The target was a C2 domain-containing protein from Gnathostomata, and the sequence used may represent a single domain of it.

Target sequence: MSGNSCQQWVPTHVLVTVLRGRGLQGKSKQGTSDAYAIIQLGKEKYSTGVAEKTTEPEWGEECTFELQPDALESGRLVLTVMHRGLVVQDVFLGQAVIQLGEVFHQSRCLKNHPLGENVDAHFF

Starting minibinder sequence: MKKKYFAYVQLFFKLNNGKPIYALIMPLYKDKDGEIEAEIRYFRTKKALKDYYEKLIKEEEKQ

Folding the sequences together gives this model.
């Protein structure tokens, strides 16, 4: 155990804003989808409303997750985008798994970079 | 101008004793191995993130 690695900054909550989808596969005959997004962290989940007849939904919905003490080691934020089916089942459009620890640790490098400049990271 | 992100997600980490951190996450389609491919940009303020996001969306609409 390294005492010198203790950090003073502990995230307590993560606020997630699902801004929009883009370039989604159209599932209707007109080449569009009735799209919604599900954000899940552990047992907690949030679903947006359905954006109808679009491949570029603009949800702009916000949800907040309380973080457990081990969220940075094992916390995974799962974003799932679905098409709302009329009669049968909803159809999967895309998914991303976001490792909260990686996002948080990478963000600590901001002290040495101007805001909004070319600081890109891929989690893989 | 070739990349096609399927979503745009803002994260805001609330800290117990520090300044907040904002991240804009732009995932591509998830590959079959369950690994995420995404671009992430970090901002110190919500305004900086919003300004970048709006500029990005406008440029994609012109493409």
């Amino acid at each position: 155990m390294s005492g010198n690695s203790c950090q003073q900054w502990v995230p307590t909550h993560v606020l997630v804003t699902v801004l929009r989808g883009r370039g989604l596969q159209g599932k209707s005959k007109q080449g569009t989808s009735d799209a919604y997004a599900i954000i899940q962290l552990g047992k907690e989940k949030y679903s947006t409303g359905v954006a109808e007849k679009t491949t570029e939904p603009e949800w702009g919905e916000e949800c907040t997750f309380e973080l457990q003490p081990d969220a940075l080691e094992s916390g995974r934020l799962v974003l799932t985008v679905m098409h709302r089916g009329l009669v049968v089942q909803d159809v999967f459009l895309g998914q991303a798994v976001i490792q909260l620890g990686e996002v948080f640790h990478q963000s600590r490098c901001l002290k040495n970079h101007p805001l909004g400049e070319n600081v890109d990271a891929h989690f893989f | 101008m070739k990349k096609k992100y399927f979503a745009y997600v803002q994260l805001f980490f609330k800290l117990n004793n520090g300044k907040p951190i904002y991240a804009l996450i732009m995932p591509l389609y998830k590959d079959k191995d369950g690994e995420i491919e995404a671009e992430i940009r970090y901002f110190r303020t919500k305004k900086a993130l919003k300004d970048y996001y709006e500029k990005l969306i406008k440029e994609e609409e012109k493409q």

All structures and binding effects described here were computed, not measured, and may be mistaken.

Trial 1 changed E to A at position 35 of the binder, and predicted binding was essentially unchanged. E35 lay in a loop and only grazed target F124, while the alanine made no persistent contact with the target. The acidic side chain therefore appeared to contribute little. The starting design remained the reference, the best design so far and the basis for the next trial.

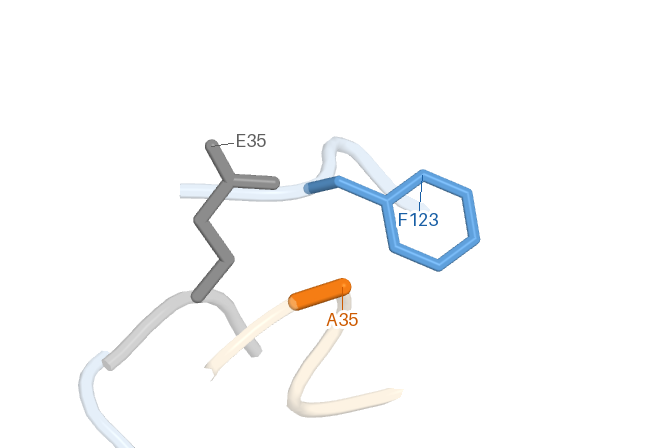
E to A at binder position 35 near target F123, with the old binder overlaid on the new pose, the old side chain in gray, the new one in orange and the target in blue. Dashes in these pictures mark polar contacts in a single prediction; some don't hold up in repeat predictions, and the text doesn't count them.

Trial 2 substituted V to A at position 9, and predicted affinity decreased. In the binder's first strand, V9 had lightly touched target V16, T17 and L79. The alanine made similarly faint contacts with T17, V18 and L19. Binder Q10 stopped resting against target T17, although binder F13 reached target L67. Valine favors a β-strand more than alanine does and offers more nonpolar surface, so the substitution may have loosened the strand that paired with the target. It was not kept.

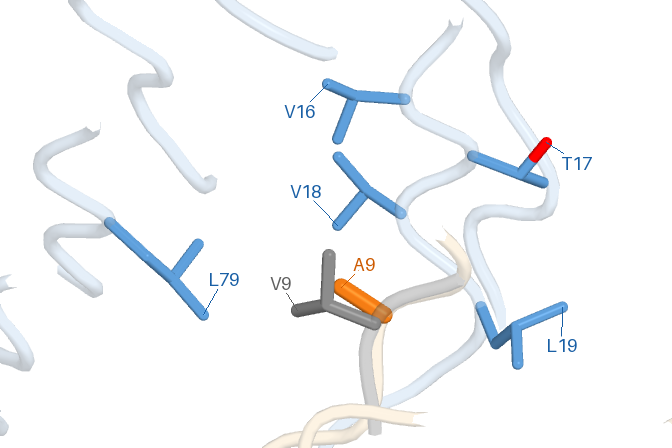
V to A at binder position 9, with target V16, T17, V18, L19 and L79.

In trial 3, F to K at position 12 produced a predicted gain in binding. Both residues, in the first strand, were hydrogen-bonded backbone to backbone with target L15 and lay against that leucine. The only addition was a contact between binder Q10 and target L19, so the contacts did not readily explain the gain. A flexible side chain may have fitted beside L15 more easily than a bulky ring. The K12 design became the reference.

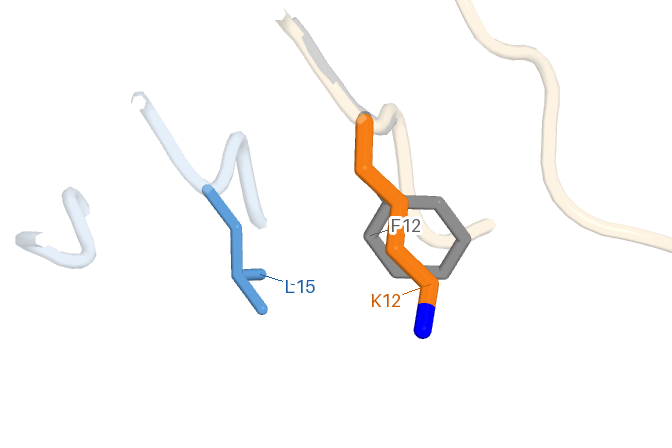
F to K at binder position 12, with target L15.

Trial 4 introduced A to L at position 7, and predicted binding was stronger. The alanine, near the beginning of the first strand, had only skimmed target R20, G21, R22 and L79. Leucine extended far enough to sit against target L79 and V81, and probably filled hydrophobic space that a methyl group had left open. Next to it, binder F6 gained contacts with target L24 and A96, and binder Y8 formed a hydrogen bond to target R22. Some packing by binder Y8, Q10 and F13 was lost. L7 was carried forward with K12 in the new reference.

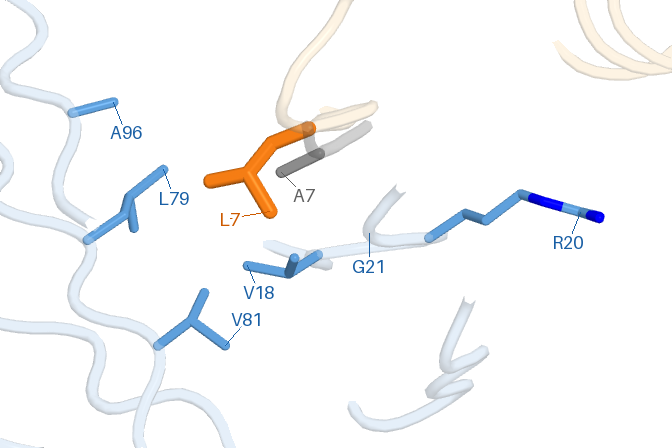
A to L at binder position 7, with target V18, R20, G21, L79, V81 and A96.

Trial 5, Y to F at position 42, had no clear effect on predicted affinity. From the binder's third strand, Y42 had hydrogen-bonded to the backbone of target V103 and lain against V103, Q106, S107 and L110. Phenylalanine, which lacks the hydroxyl group, lost the hydrogen bond and the L110 contact but kept the rest. This suggested that the hydroxyl added little net stability, and the reference retained Y42.

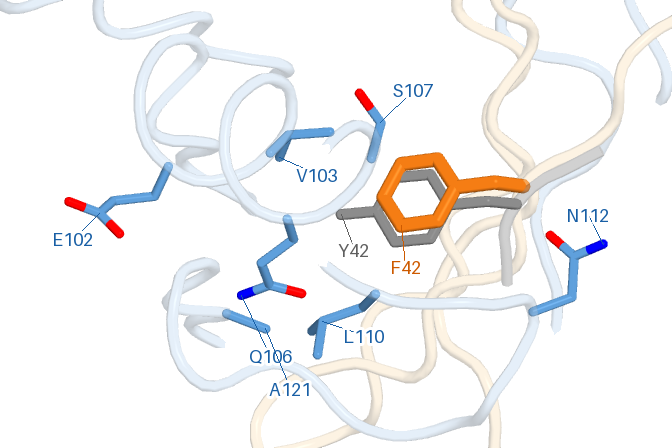
Y to F at binder position 42, with target residues including V103, Q106, S107 and L110.

Trial 6 tested Y to Q at position 8 and gave a predicted loss of affinity. Glutamine preserved the first strand's backbone hydrogen bonds with target L19 and R20, as well as the side-chain contact with R20. However, it neither lay against target R22 nor hydrogen-bonded to it as the tyrosine had. Binder Y29 also lost its hydrogen bonds to the backbone of target R22 and G23, and binder F6 lost touch with target A96. A broad aromatic ring is a good partner for arginine side chains, and its removal plausibly weakened this end of the interface. Y8 stayed in the reference.

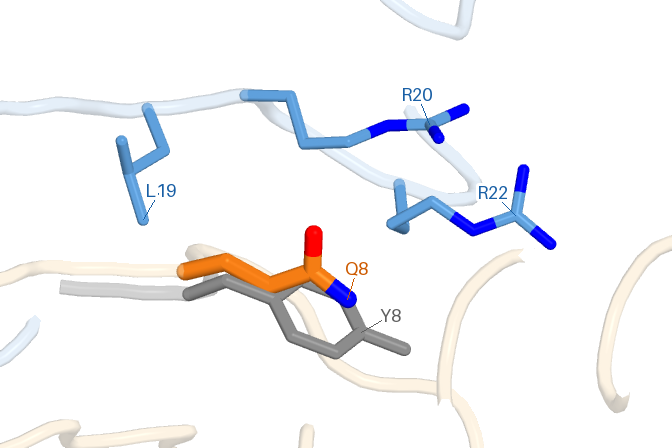
Y to Q at binder position 8, with target L19, R20 and R22.

With G to K at position 34 in trial 7, predicted binding stayed about level. Neither residue at this loop position made lasting contact with the target, so the added charge had no evident partner there. Elsewhere, binder Y53 gained a hydrogen bond to target R20, while target R22 lost its hydrogen bond from binder Y8 and its packing with binder E60. These exchanges had no apparent net effect, and the reference was unchanged.

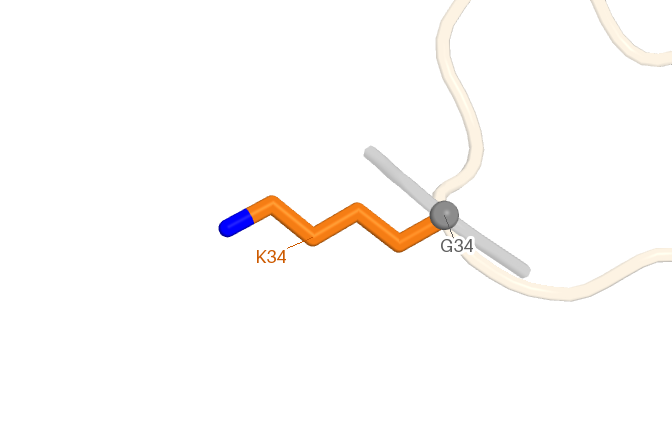
G to K at binder position 34, with no target residue near enough to be shown.

Trial 8 changed Y to N at position 29, with little difference in predicted affinity. From its loop, Y29 had reached the backbone of target R22 and G23 with hydrogen bonds and had rested on G23. The shorter asparagine lost these interactions and merely brushed target Q95. Meanwhile, binder I36 gained a contact with target A96 as binder F6 lost one, and binder Y53 hydrogen-bonded to target R20. The tyrosine's bonds thus seemed either dispensable or easily offset. The substitution was not adopted.

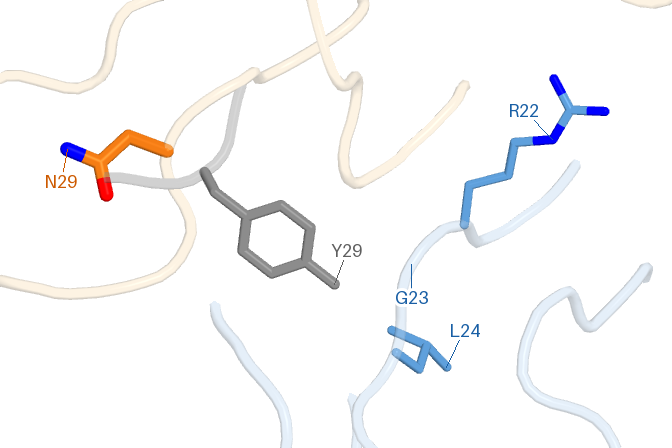
Y to N at binder position 29, with target R22, G23 and L24.

In trial 9, L to K at position 7 was expected to reduce affinity. The lysine gave up the leucine's contacts with target L79 and V81. It lay instead along target R20, G21 and R22, with a backbone hydrogen bond to R20 and a salt bridge to target E56. The backbone pairing with target R22 passed from binder F6 to Y5, and F6 moved from target L24 and G94 to V18, suggesting that this end of the strand had slipped out of register. The likely cause was the cost of placing a charge in a hydrophobic site, which the new salt bridge did not repay. The reference kept L7.

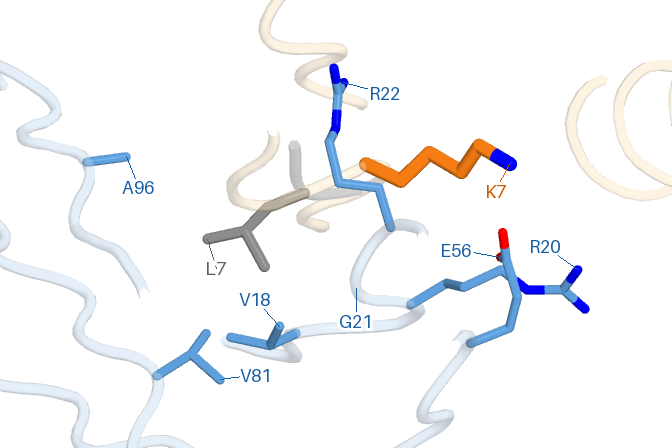
L to K at binder position 7, with target residues including R20, G21, R22, E56 and V81.

Predicted affinity was similar after K to I at position 12 in trial 10. Isoleucine kept both the backbone pairing and the side-chain contact with target L15. Elsewhere, binder K46 formed a salt bridge with target E62 and binder F13 regained target L100, while binder Y29 lost its hydrogen bond to target R22. Because an uncharged aliphatic residue did about as well as lysine, the gain in trial 3 probably did not depend on a positive charge. K12 remained in place.

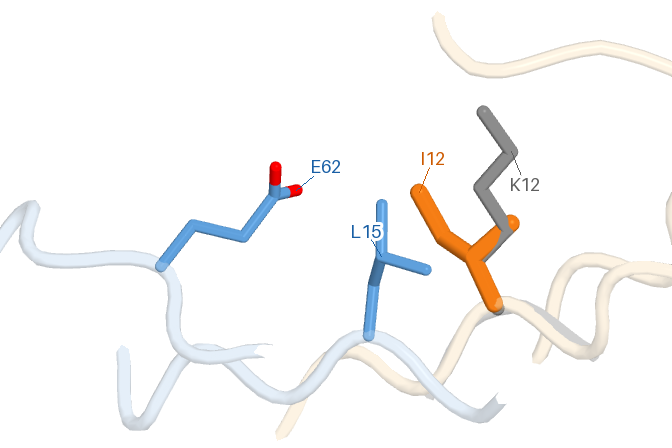
K to I at binder position 12, with target L15 and E62.

Trial 11 examined N to K at position 16, which was neutral for predicted binding. In the loop after the first strand, N16 had rested against target V10 and hydrogen-bonded to its backbone through both side chain and main chain. Lysine kept only the main-chain bond. Contact with target W9 shifted from binder N17 to I21, and binder F13 lost its contact with target P11. The backbone pairing, which did not require asparagine, appeared sufficient here. The reference did not change.

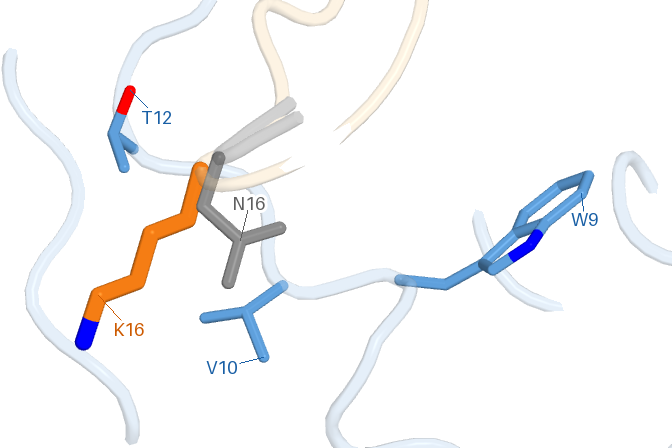
N to K at binder position 16, with target W9, V10 and T12.

Trial 12 made the substitution Y to T at position 42, and predicted affinity again changed little. The small threonine touched only target S107, losing the tyrosine's hydrogen bond to V103 and its contacts with V103, Q106 and L110. Contacts near the first strand also rearranged: binder L7, Y8 and L11 gained target W59, L19 and L77, respectively, while binder F6 lost target Q95 and A96. Together with trial 5, this implied that neither the hydroxyl nor the ring of Y42 was essential, although the gains elsewhere may have masked a cost. Threonine was not carried forward.

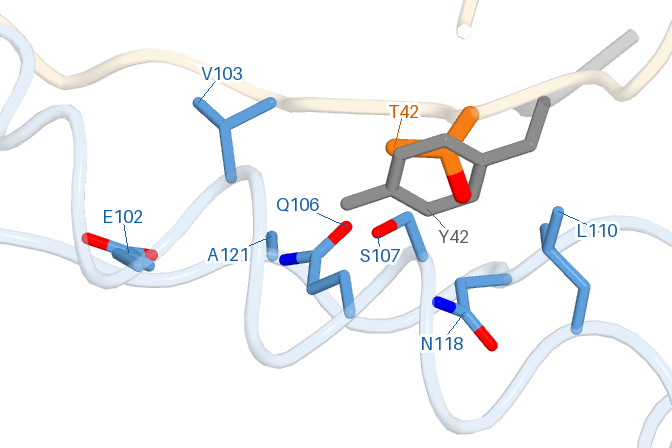
Y to T at binder position 42, with target residues including V103, Q106, S107 and L110.

Trial 13 changed Y to K at position 5, and predicted affinity increased. Both side chains, in the loop preceding the first strand, had only marginal contact with target R22. Binder Y29 came to lie against R22 as binder E60 stopped doing so, and binder Y53 gained a hydrogen bond to target R20. That bond had also appeared in neutral trials, and the contacts offered no clear explanation. Lysine may simply have suited a position outside the packed interface better than an aromatic ring did. The design with K5, L7 and K12 became the reference.

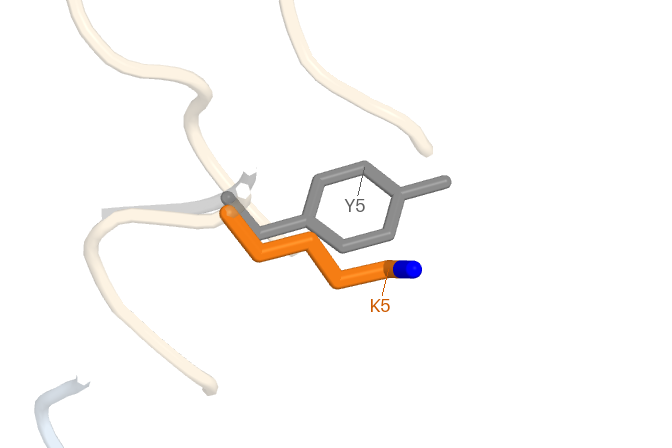
Y to K at binder position 5, with no target residue within drawing range.

In trial 14, F to H at position 6 made predicted binding weaker. F6, just ahead of the first strand, had nestled among target L24, V81, G94, Q95 and A96. Histidine retained the backbone pairing with target R22 but none of that packing. Binder L7 also lost its contact with target L79, and binder Y29 lost its interactions with R22. The smaller, more polar ring was presumably a poor match for this largely nonpolar pocket, and the disturbance seemed to spread to nearby residues. F6 was retained.

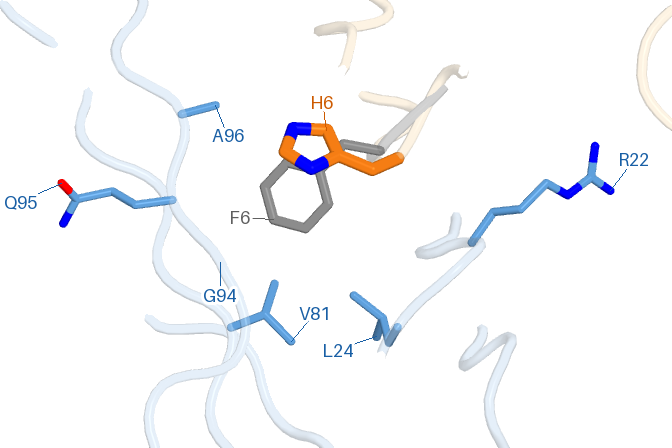
F to H at binder position 6, with target R22, L24, V81, G94, Q95 and A96.

Trial 15 reversed an earlier substitution with K to F at position 12, and the result was a predicted loss. The backbone pairing and side-chain contact with target L15 were again unchanged, although binder L15 lost its contact with target V10 and binder Y29 no longer lay against target R22. The local contacts did not account for the difference. Still, phenylalanine had now fared worse than lysine in two backgrounds, whereas isoleucine had matched lysine, suggesting that the aromatic ring was the unfavorable feature. The reference kept K12.

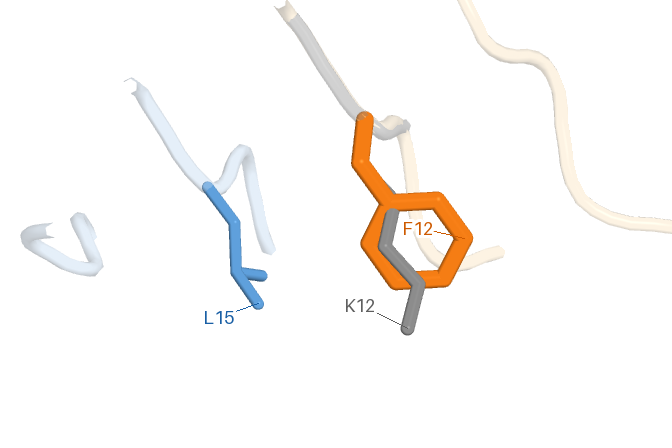
K to F at binder position 12, with target L15.

Trial 16, I to S at position 36, left predicted binding about where it was. Isoleucine in this loop had only glanced against target F123, whereas serine sat more closely against it. Binder Y29 again lost its packing with target R22. A large hydrophobic side chain seemed unnecessary at this position, and the reference was left as it was.

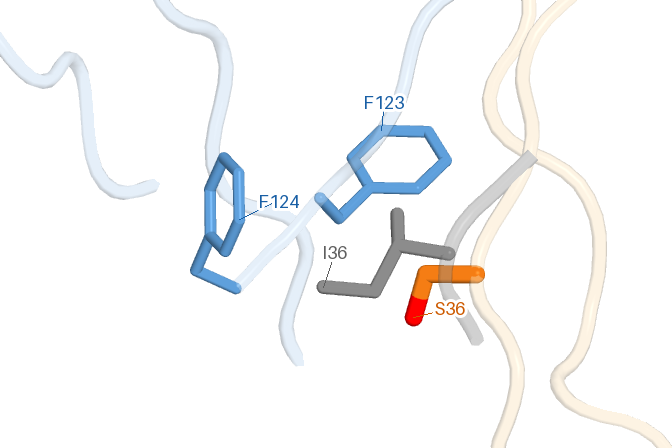
I to S at binder position 36, with target F123 and F124.

Trial 17 tested L to F at position 15 and showed no appreciable change in predicted affinity. At the end of the first strand, both residues lay against target W9, V10, P11 and F104. With the larger ring present, binder F13 lost its contacts with P11 and F104, so the two phenylalanines may have competed for the same hydrophobic surface. The substitution was not kept.

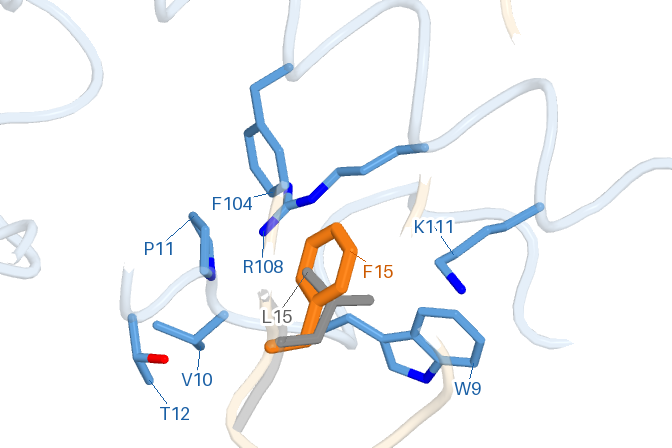
L to F at binder position 15, with target residues including W9, V10, P11 and F104.

The best design overall was the reference established in trial 13, which combined Y to K at position 5, A to L at position 7 and F to K at position 12. Its predicted binding was far stronger than that of the starting design, and its interface was modelled with confidence.

Final minibinder sequence: MKKKKFLYVQLKFKLNNGKPIYALIMPLYKDKDGEIEAEIRYFRTKKALKDYYEKLIKEEEKQ

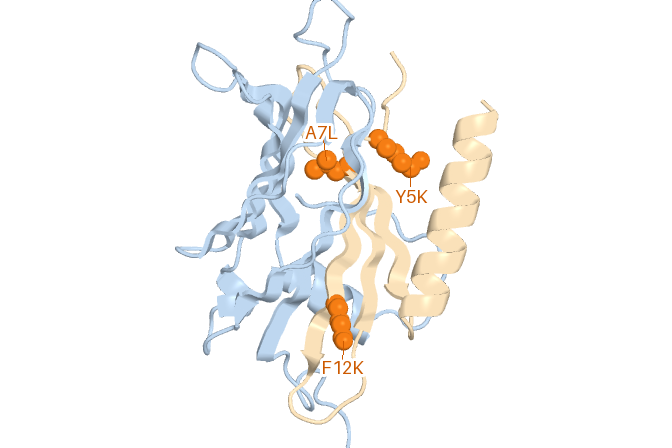
The final complex, with the target in pale blue, the binder in pale orange and the side chains that differ from the starting design as orange spheres.

Taken together, the predictions favored a binder whose residues 6 to 16 paired, backbone to backbone, with the target between R22 and V10. The clearest side-chain preferences lay at the start of this stretch. Binder position 6 favored a nonpolar aromatic ring in the pocket around target L24, V81 and A96, and position 7 favored leucine against target L79 and V81. Position 8 favored tyrosine beside target R20 and R22, and position 9 favored valine near target L79. Further along, position 12 accepted lysine or isoleucine, and position 15 accepted leucine or phenylalanine against target W9 and F104. Just outside the stretch, lysine was preferred to tyrosine at position 5.

Other modelled contacts went untested by substitution. These included the hydrophobic packing of binder L11, F13, I21, I25 and P27, the backbone pairing of binder A38 and I40 with target A121 and V119, and the salt bridge from binder E60 to target R22. The individual substitutions tried at binder positions 16, 29, 34, 35, 36 and 42 made little predicted difference. The predictions argued against polar or charged replacements at positions 6 and 7, loss of the ring at position 8, alanine at positions 7 and 9, and an aromatic side chain at positions 5 and 12.